# Mutating a minibinder against acylglycerol lipase

The target is a tetrapod acylglycerol lipase: MGGNVAGVYAAQHPTDISSLTLICPAGLMYPTESKFLKHLKGLEKSGDDQRILLIPSTAGEMEDMLRLCSCVRFKIPQQVLQGLVDVRIPHNEFYRQLFMALVNEKSRHSLQENMNKIVAPTQIIWGKQDQVLDVSGAEVLAGSIRGCQVEILENCGHSVVMERPRKSAKLMTDFLSSIQSTENNKKHE

The starting minibinder is: SEWRREDGFVLEIIRRGEYEVVYRYPEDGSLDPEIVIRKRNSKSKKLVTDSPPLFFGYAVIFFKS

Predicted starting complex, target first:
């Protein structure tokens, strides 16, 4: 379940949720277009859906995808790139079907359309250099979800958990602790 | 961080206070880790669950008990 689907669920079932953490979610109308969104618009005009940057079929395409998704600047060994491609290729049609469902005109802005219904305590985490889903989405969410926490990570791309695993863990656990502390204070009279 | 291998996943385990954060990296090349956050030392062993990751963003939902 992606960030946009989880956000829509939280909007539609507000009493089921004690808290929500959104990490660079899809489904918004981003004020600034990312490099990836510009690429997608080019593909829609040409109809060439076989060059989706997030579905690599070669080691070179895999390297391009990893550079799009993260702030990695060092050279990745060819063996590693080819190994990743080899294990992913059997799933590429599934990935393509998921991707097409996500960018479908009916659903591509689902989080945008539902975010004002989110009432649970909400945390937003985003890499500042996200080239897949632009960081400008964080301000869109913060403008609509009252009192949410916003954390923008410097020198971090789309793959926030992989790039900053300890920072992500710190942010999420600190958020949960703050919610628990607030609940306990309400019960102490 | 602690690392383990389990049932087609590589786990990165990060302990912070009363919580344990587990990033579950699938060995199938999806590149999107699953996120599980658990309370440690809880008598009730309550699981704080996440949503499955998709390449286009993540969410962690905590349901009311």
């Amino acid at each position: 379940m992606g960030g946009n689907v989880a956000g829509v669920y939280a909007a539609q079932h507000p009493t089921d949720i004690s808290s929500l953490t959104l990490i660079c979610p899809a489904g918004l109308m981003y004020p600034t277009e990312s490099k990836f969104l510009k690429h997608l618009k080019g593909l829609e005009k040409s109809g060439d859906d076989q060059r989706i940057l997030l579905i690599p079929s070669t080691a070179g395409e895999m390297e391009d995808m990893l550079r799009l998704c993260s702030c990695v600047r060092f050279k990745i060994p060819q063996q590693v790139l080819q190994g990743l491609v080899d294990v992913r290729i059997p799933h590429n049609e599934f990935y393509r079907q998921l991707f097409m469902a996500l960018v479908n005109e009916k659903s591509r802005h689902s989080l945008q359309e539902n975010m004002n219904k989110i009432v649970a305590p909400t945390q937003i985490i985003w890499g500042k250099q996200d080239q897949v889903l632009d960081v400008s989405g964080a301000e869109v969410l913060a403008g609509s979800i009252r009192g949410c926490q916003v954390e923008i990570l410097e020198n971090c791309g789309h793959s926030v958990v992989m790039e900053r695993p300890r920072k992500s863990a710190k942010l999420m656990t600190d958020f949960l602790s703050s919610i628990q502390s607030t609940e306990n204070n309400k019960k102490h009279e | 961080s602690e690392w383990r291998r389990e049932d087609g996943f590589v786990l990165e385990i990060i302990r912070r206070g009363e919580y344990e954060v587990v990033y579950r990296y699938p060995e199938d090349g999806s590149l999107d880790p699953e996120i599980v956050i658990r309370k440690r030392n809880s008598k009730s062993k309550k699981l704080v669950t996440d949503s499955p990751p998709l390449f286009f963003g993540y969410a962690v939902i905590f349901f009311k008990s």

Every structure here is predicted, and every binding outcome is computed from those models rather than measured.

1. The first variant is I14→L/Y25→M/P52→Y. The binder's I14 rests on target helix residues P165, R166 and A169, while its Y25 and P52 only graze the target. With these mutations, predicted affinity falls sharply. L14 keeps only the target's A169, although M25 reaches its M162 and Y52 its F94 and L98. A looser hold on the helix may outweigh those additions.

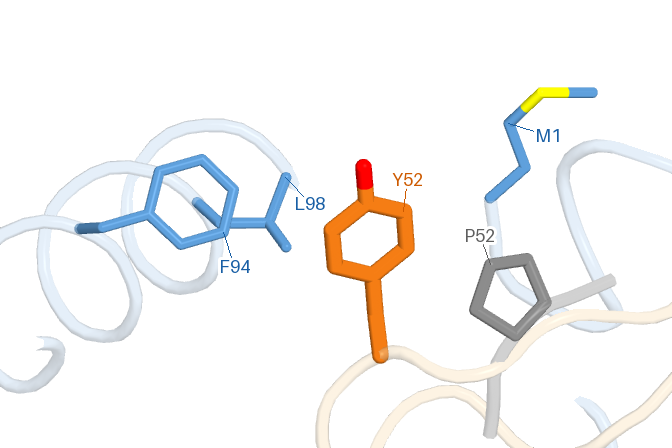
P52→Y near target M1, F94 and L98 (blue), old side chain gray and new orange, with the old binder laid onto the new pose. In every panel, a dashed line is a polar contact in that particular model; the discussion ignores those that don't recur across predictions.

2. I35→M/F56→W/F63→E changes residues touching the target's V161 and M172, F99 and L102, and Y9 and I17, respectively. Versus the starting design, this is predicted to be the weaker binder. W56 touches more of the target but loses the backbone hydrogen bond to its A26, while M35 and E63 both give up packing. Any of these losses could be responsible.

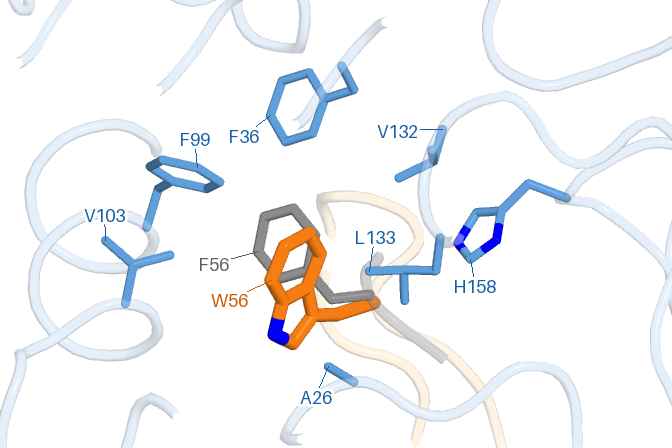
F56→W among target A26, F36, F99, V103 and L133.

3. In F55→P/F62→Y, loop residue F55 starts against target L54, M65 and C69, and strand residue F62 against target L176. The predicted result is parity with the starting design. P55 keeps target L54 and a backbone bond to H158, and Y62 preserves the strand pairing, suggesting that the ring at 55 is dispensable.

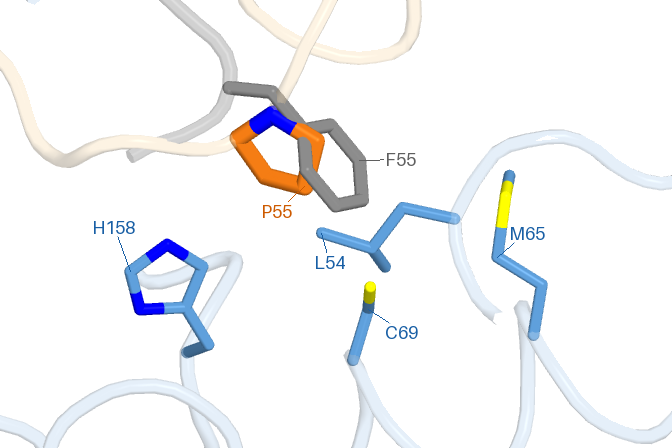
F55→P beside target L54, M65, C69 and H158.

4. Next comes Y25→F/K64→R. Y25 brushes target V161 and M162, and K64 lies along target T15 through S18. When you put these into the binder, modelled affinity holds. F25 settles on target M162 and R64 keeps the backbone bond to target D16, as seems reasonable for conservative swaps.

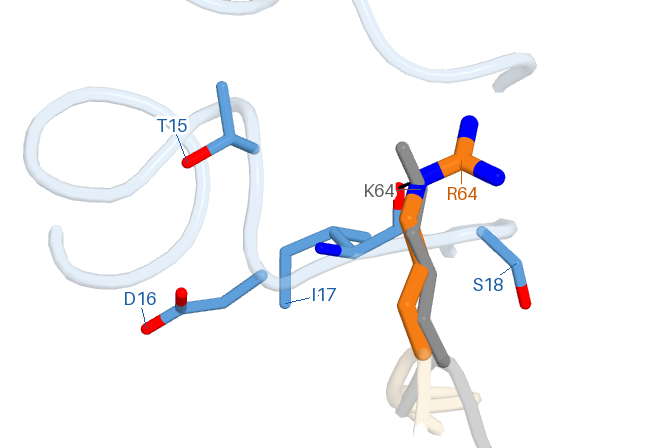
K64→R beside target T15, D16, I17 and S18.

5. I37→A/K64→R repeats the arginine and shortens a strand residue that sits on target M172 and L176. Versus the starting design, this variant is expected to be the weaker binder. A37 hardly reaches the target. Since K64→R is tolerated in variant 4, lost hydrophobic contact with the helix is the likelier cause.

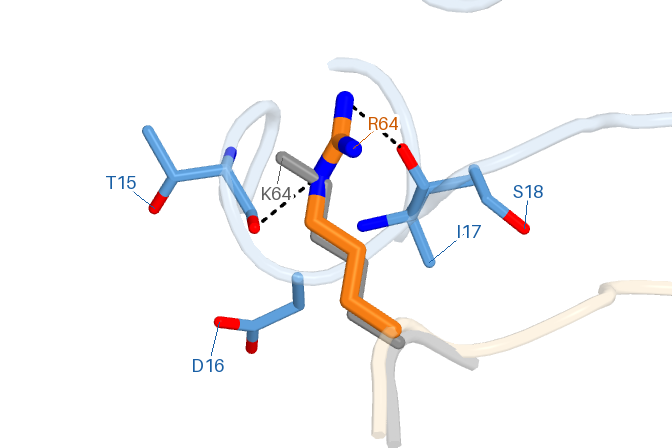
K64→R with target residues T15 through S18.

6. In Y23→L/P52→Y, strand residue Y23 starts against target V161, P165 and M172 and hydrogen bonds to the backbone of P165 and A169; P52 is peripheral. The computed result is a loss. L23 gives up those bonds and target M172, while Y52 stays peripheral. Leucine presumably lacks the reach and hydroxyl this site favors.

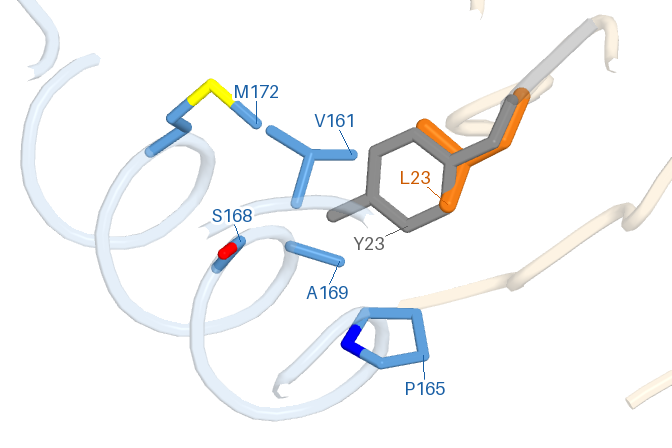
Y23→L among target V161, P165, S168, A169 and M172.

7. F56→L/V60→T alters the ring lying on target F99 and L102 and a strand residue paired with target T21. Predicted affinity holds. L56 loses target F99, which the binder's L54 picks up. Both mutated positions keep their backbone hydrogen bonds, which may matter more than their side chains.

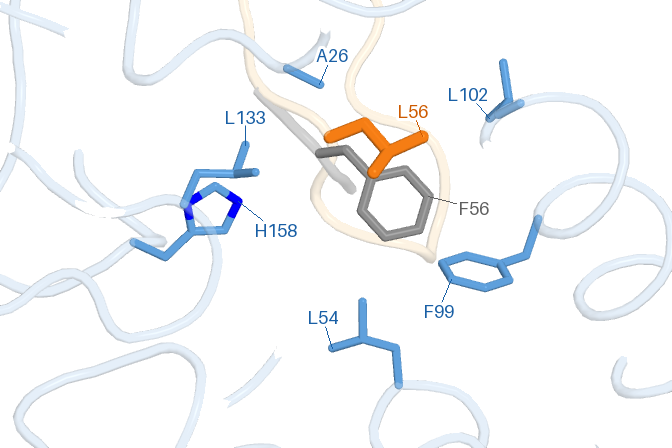
F56→L near target A26, F99 and L102.

8. Y19→L/F62→G/K64→R replaces two rings touching target L176, plus the lysine beside target D16. This is predicted to be about as good a binder as the starting design. L19 and G62 both leave L176, but L19 keeps target T173 and G62 still pairs with target S18 and S19. Backbone pairing seems sufficient at 62.

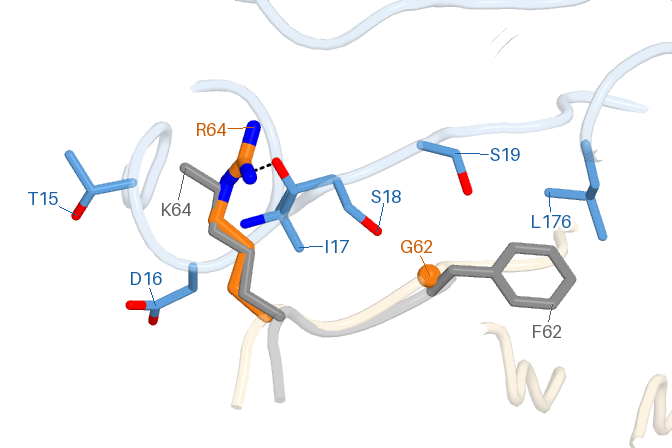
K64→R and F62→G along target T15 through S19 and L176.

9. Y23→M/P53→H changes the tyrosine bonded to the target helix and a loop proline with no steady contact. The prediction is a loss in binding. H53 finds target Y95, but M23 forfeits the hydrogen bonds and target M172. The echo of variant 6 suggests that the tyrosine matters.

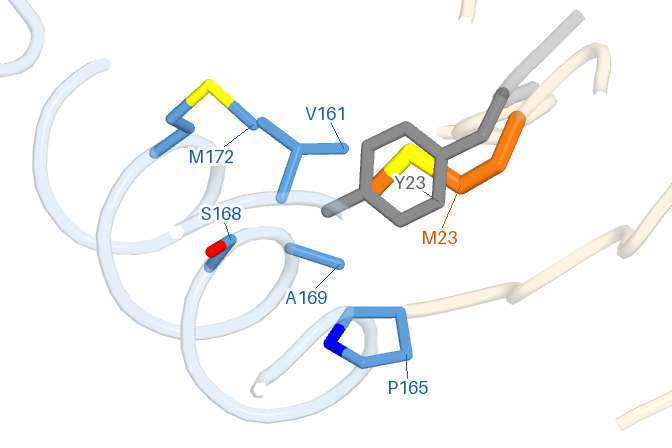
Y23→M among target V161, P165, S168, A169 and M172.

10. Y25→M/L31→F changes two lightly engaged residues, with loop residue L31 skimming target M65, L66, R88 and their neighbors. Expected affinity falls. M25 has no steady contact, F31 meets target H91, and the binder's G29 and S30 lose their backbone bonds to target R88. The larger ring may displace this loop.

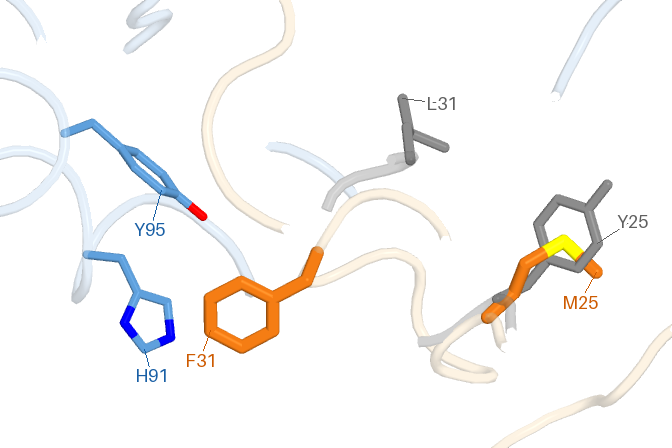
L31→F and Y25→M with target H91 and Y95, the old binder laid onto the new pose.

11. D32→F/F62→Y replaces a loop aspartate lacking steady contacts and the ring on target L176. Versus the starting design, this is predicted to be the stronger binder, and both mutations carry forward. F32 nestles against target C69, H158 and S159, and neighboring L31 settles on target L66 and M162. Y62 keeps the old contacts, so added loop packing is the likelier explanation, though D32→F is never tested alone.

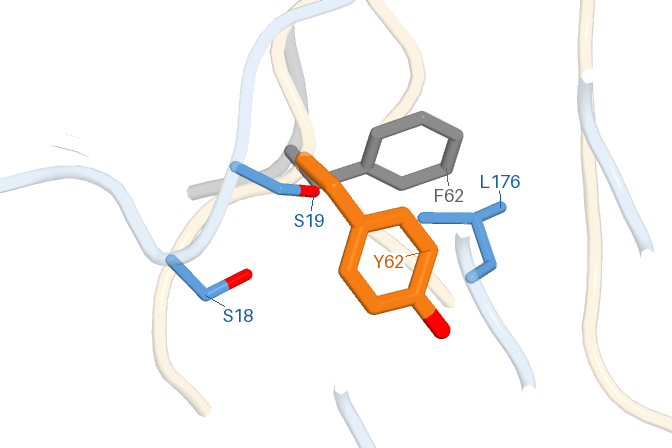
F62→Y beside target S18, S19 and L176.

12. In P53→A/K64→Q, the proline now touches target Y95, and the lysine target D16, I17 and S18. The modelled result is parity with the best design so far. Both replacements keep those partners, suggesting that position 64 needs no positive charge.

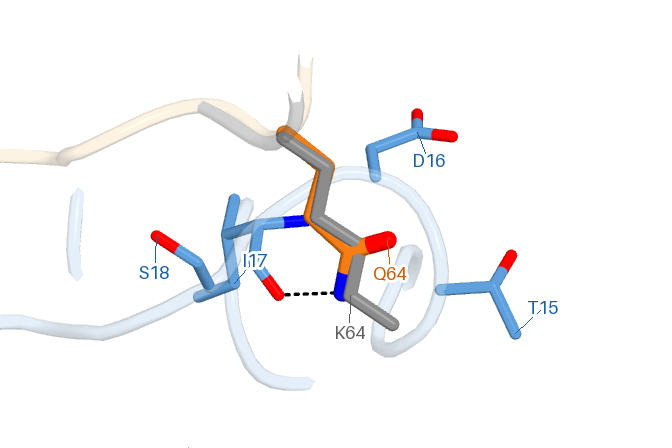
K64→Q beside target T15, D16, I17 and S18.

13. S1→A/L54→M changes the binder's first residue, which grazes target R166, and a loop leucine without a steady partner. Predicted affinity holds. M54 reaches target I55, Y95 and F99, but the contacts don't explain why this brings no gain.

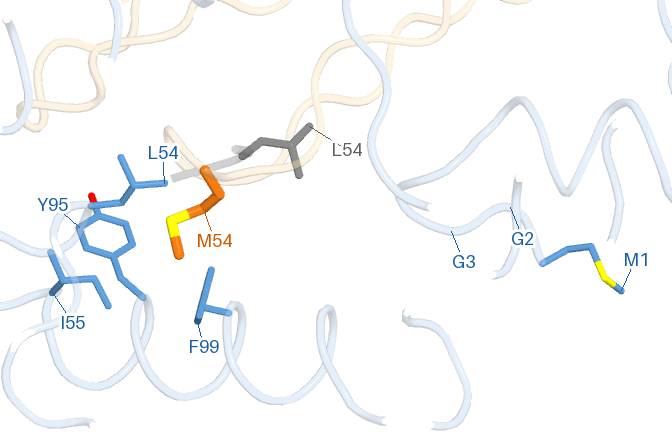
The binder's L54→M near target I55, Y95 and F99.

14. F55→P/F56→E/F63→P removes three rings. F55 touches target L54, F99 and V132; F56 touches target A26, F99, L102 and V103; and F63 touches target Y9 and I17. Versus the best design so far, this variant is predicted to be the stronger binder, and all three mutations carry forward. P55 sits on target L54, C69 and V132, E56 meets target G2, and their backbone bonds to target H158 and A26 survive. P63 makes only glancing contact. The prolines might stiffen the bound shape, but contacts alone don't explain the gain.

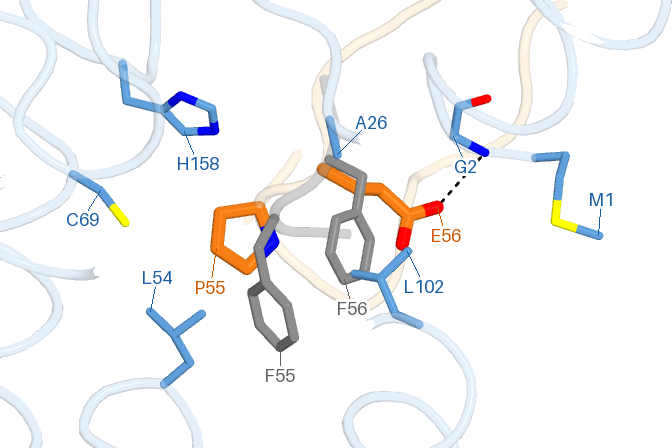
F56→E and F55→P among target G2, A26, L54, C69, L102 and H158.

15. L47→V/S65→N alters a strand residue and the binder's last residue, neither in steady contact with the target. The computed result is a gain over the best design so far, and both are kept. V47 still has no partner and N65 merely brushes target Q180, leaving the reason unclear.

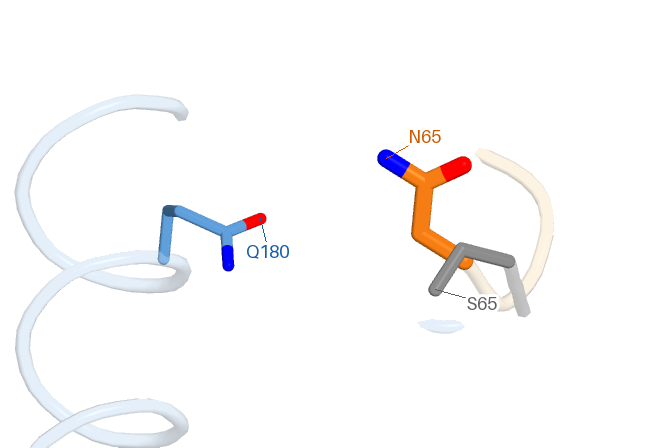
S65→N near target Q180.

16. S51→V/P53→L/L54→F reworks a binder loop where S51 has no steady contact, P53 touches target Y95 and L98, and L54 touches target L98 and F99. When you put these in, predicted affinity falls. L53 shifts to target F94 and L98, and F54 adds target L54 and L102. Elsewhere, contacts with target R88, M162 and S168 are lost, so the bulkier loop may shift the binder.

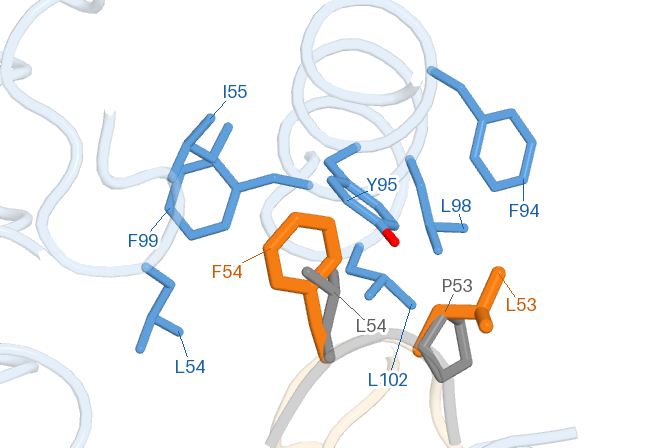
The binder's L54→F and P53→L against target L54, F94, Y95, L98, F99 and L102.

17. In Y19→I/L31→E/P63→E, Y19 starts on target T173 and L176, L31 on target M65, L66 and R88, and P63 is hardly engaged. Versus the best design so far, this is expected to be a far weaker binder. E31 loses all three partners, I19 loses target L176, and the binder's G29 loses its bond to target R88. A carboxylate likely suits the greasy patch around position 31 poorly, though no variant isolates it.

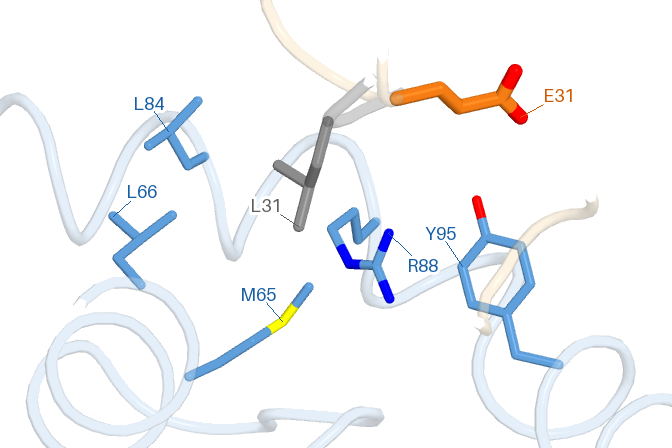
L31→E near target M65, L66, L84, R88 and Y95.

The best design overall is variant 15, which carries D32→F/L47→V/F55→P/F56→E/F62→Y/F63→P/S65→N. It has a confidently modelled interface and is predicted to bind far better than the start.

Its sequence is: SEWRREDGFVLEIIRRGEYEVVYRYPEDGSLFPEIVIRKRNSKSKKVVTDSPPLPEGYAVIYPKN

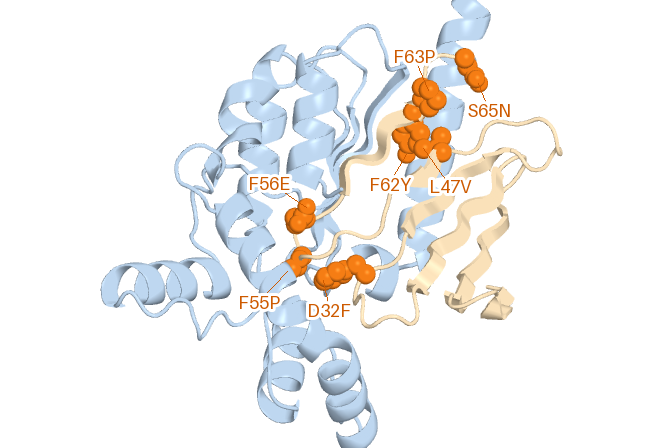
The final complex, target pale blue and binder pale orange, with side chains that differ from the start as orange spheres.

The predictions favor a binder that extends the target's sheet, pairing binder positions 58, 60 and 62 with target I23, T21, S19 and S18. Side chains at 60, 62 and nearby 64 can vary. Binder positions 55 and 56 likewise seem to need their backbone bonds to target H158 and A26 more than aromatic rings.

Against the target helix running from P165 to L176, the models favor isoleucine at binder positions 14 and 37 and a tyrosine at 23 that both packs and hydrogen bonds. In the adjoining binder loop, they favor leucine at 31, against target M65 and L66, and possibly phenylalanine at 32, although its contacts fade in the final model.

The changes to avoid, each tested only alongside others, appear to be shrinking 37, removing the tyrosine at 23, putting a charge or a ring at 31, placing tryptophan at 56 and crowding the loop from 51 to 54 with larger side chains.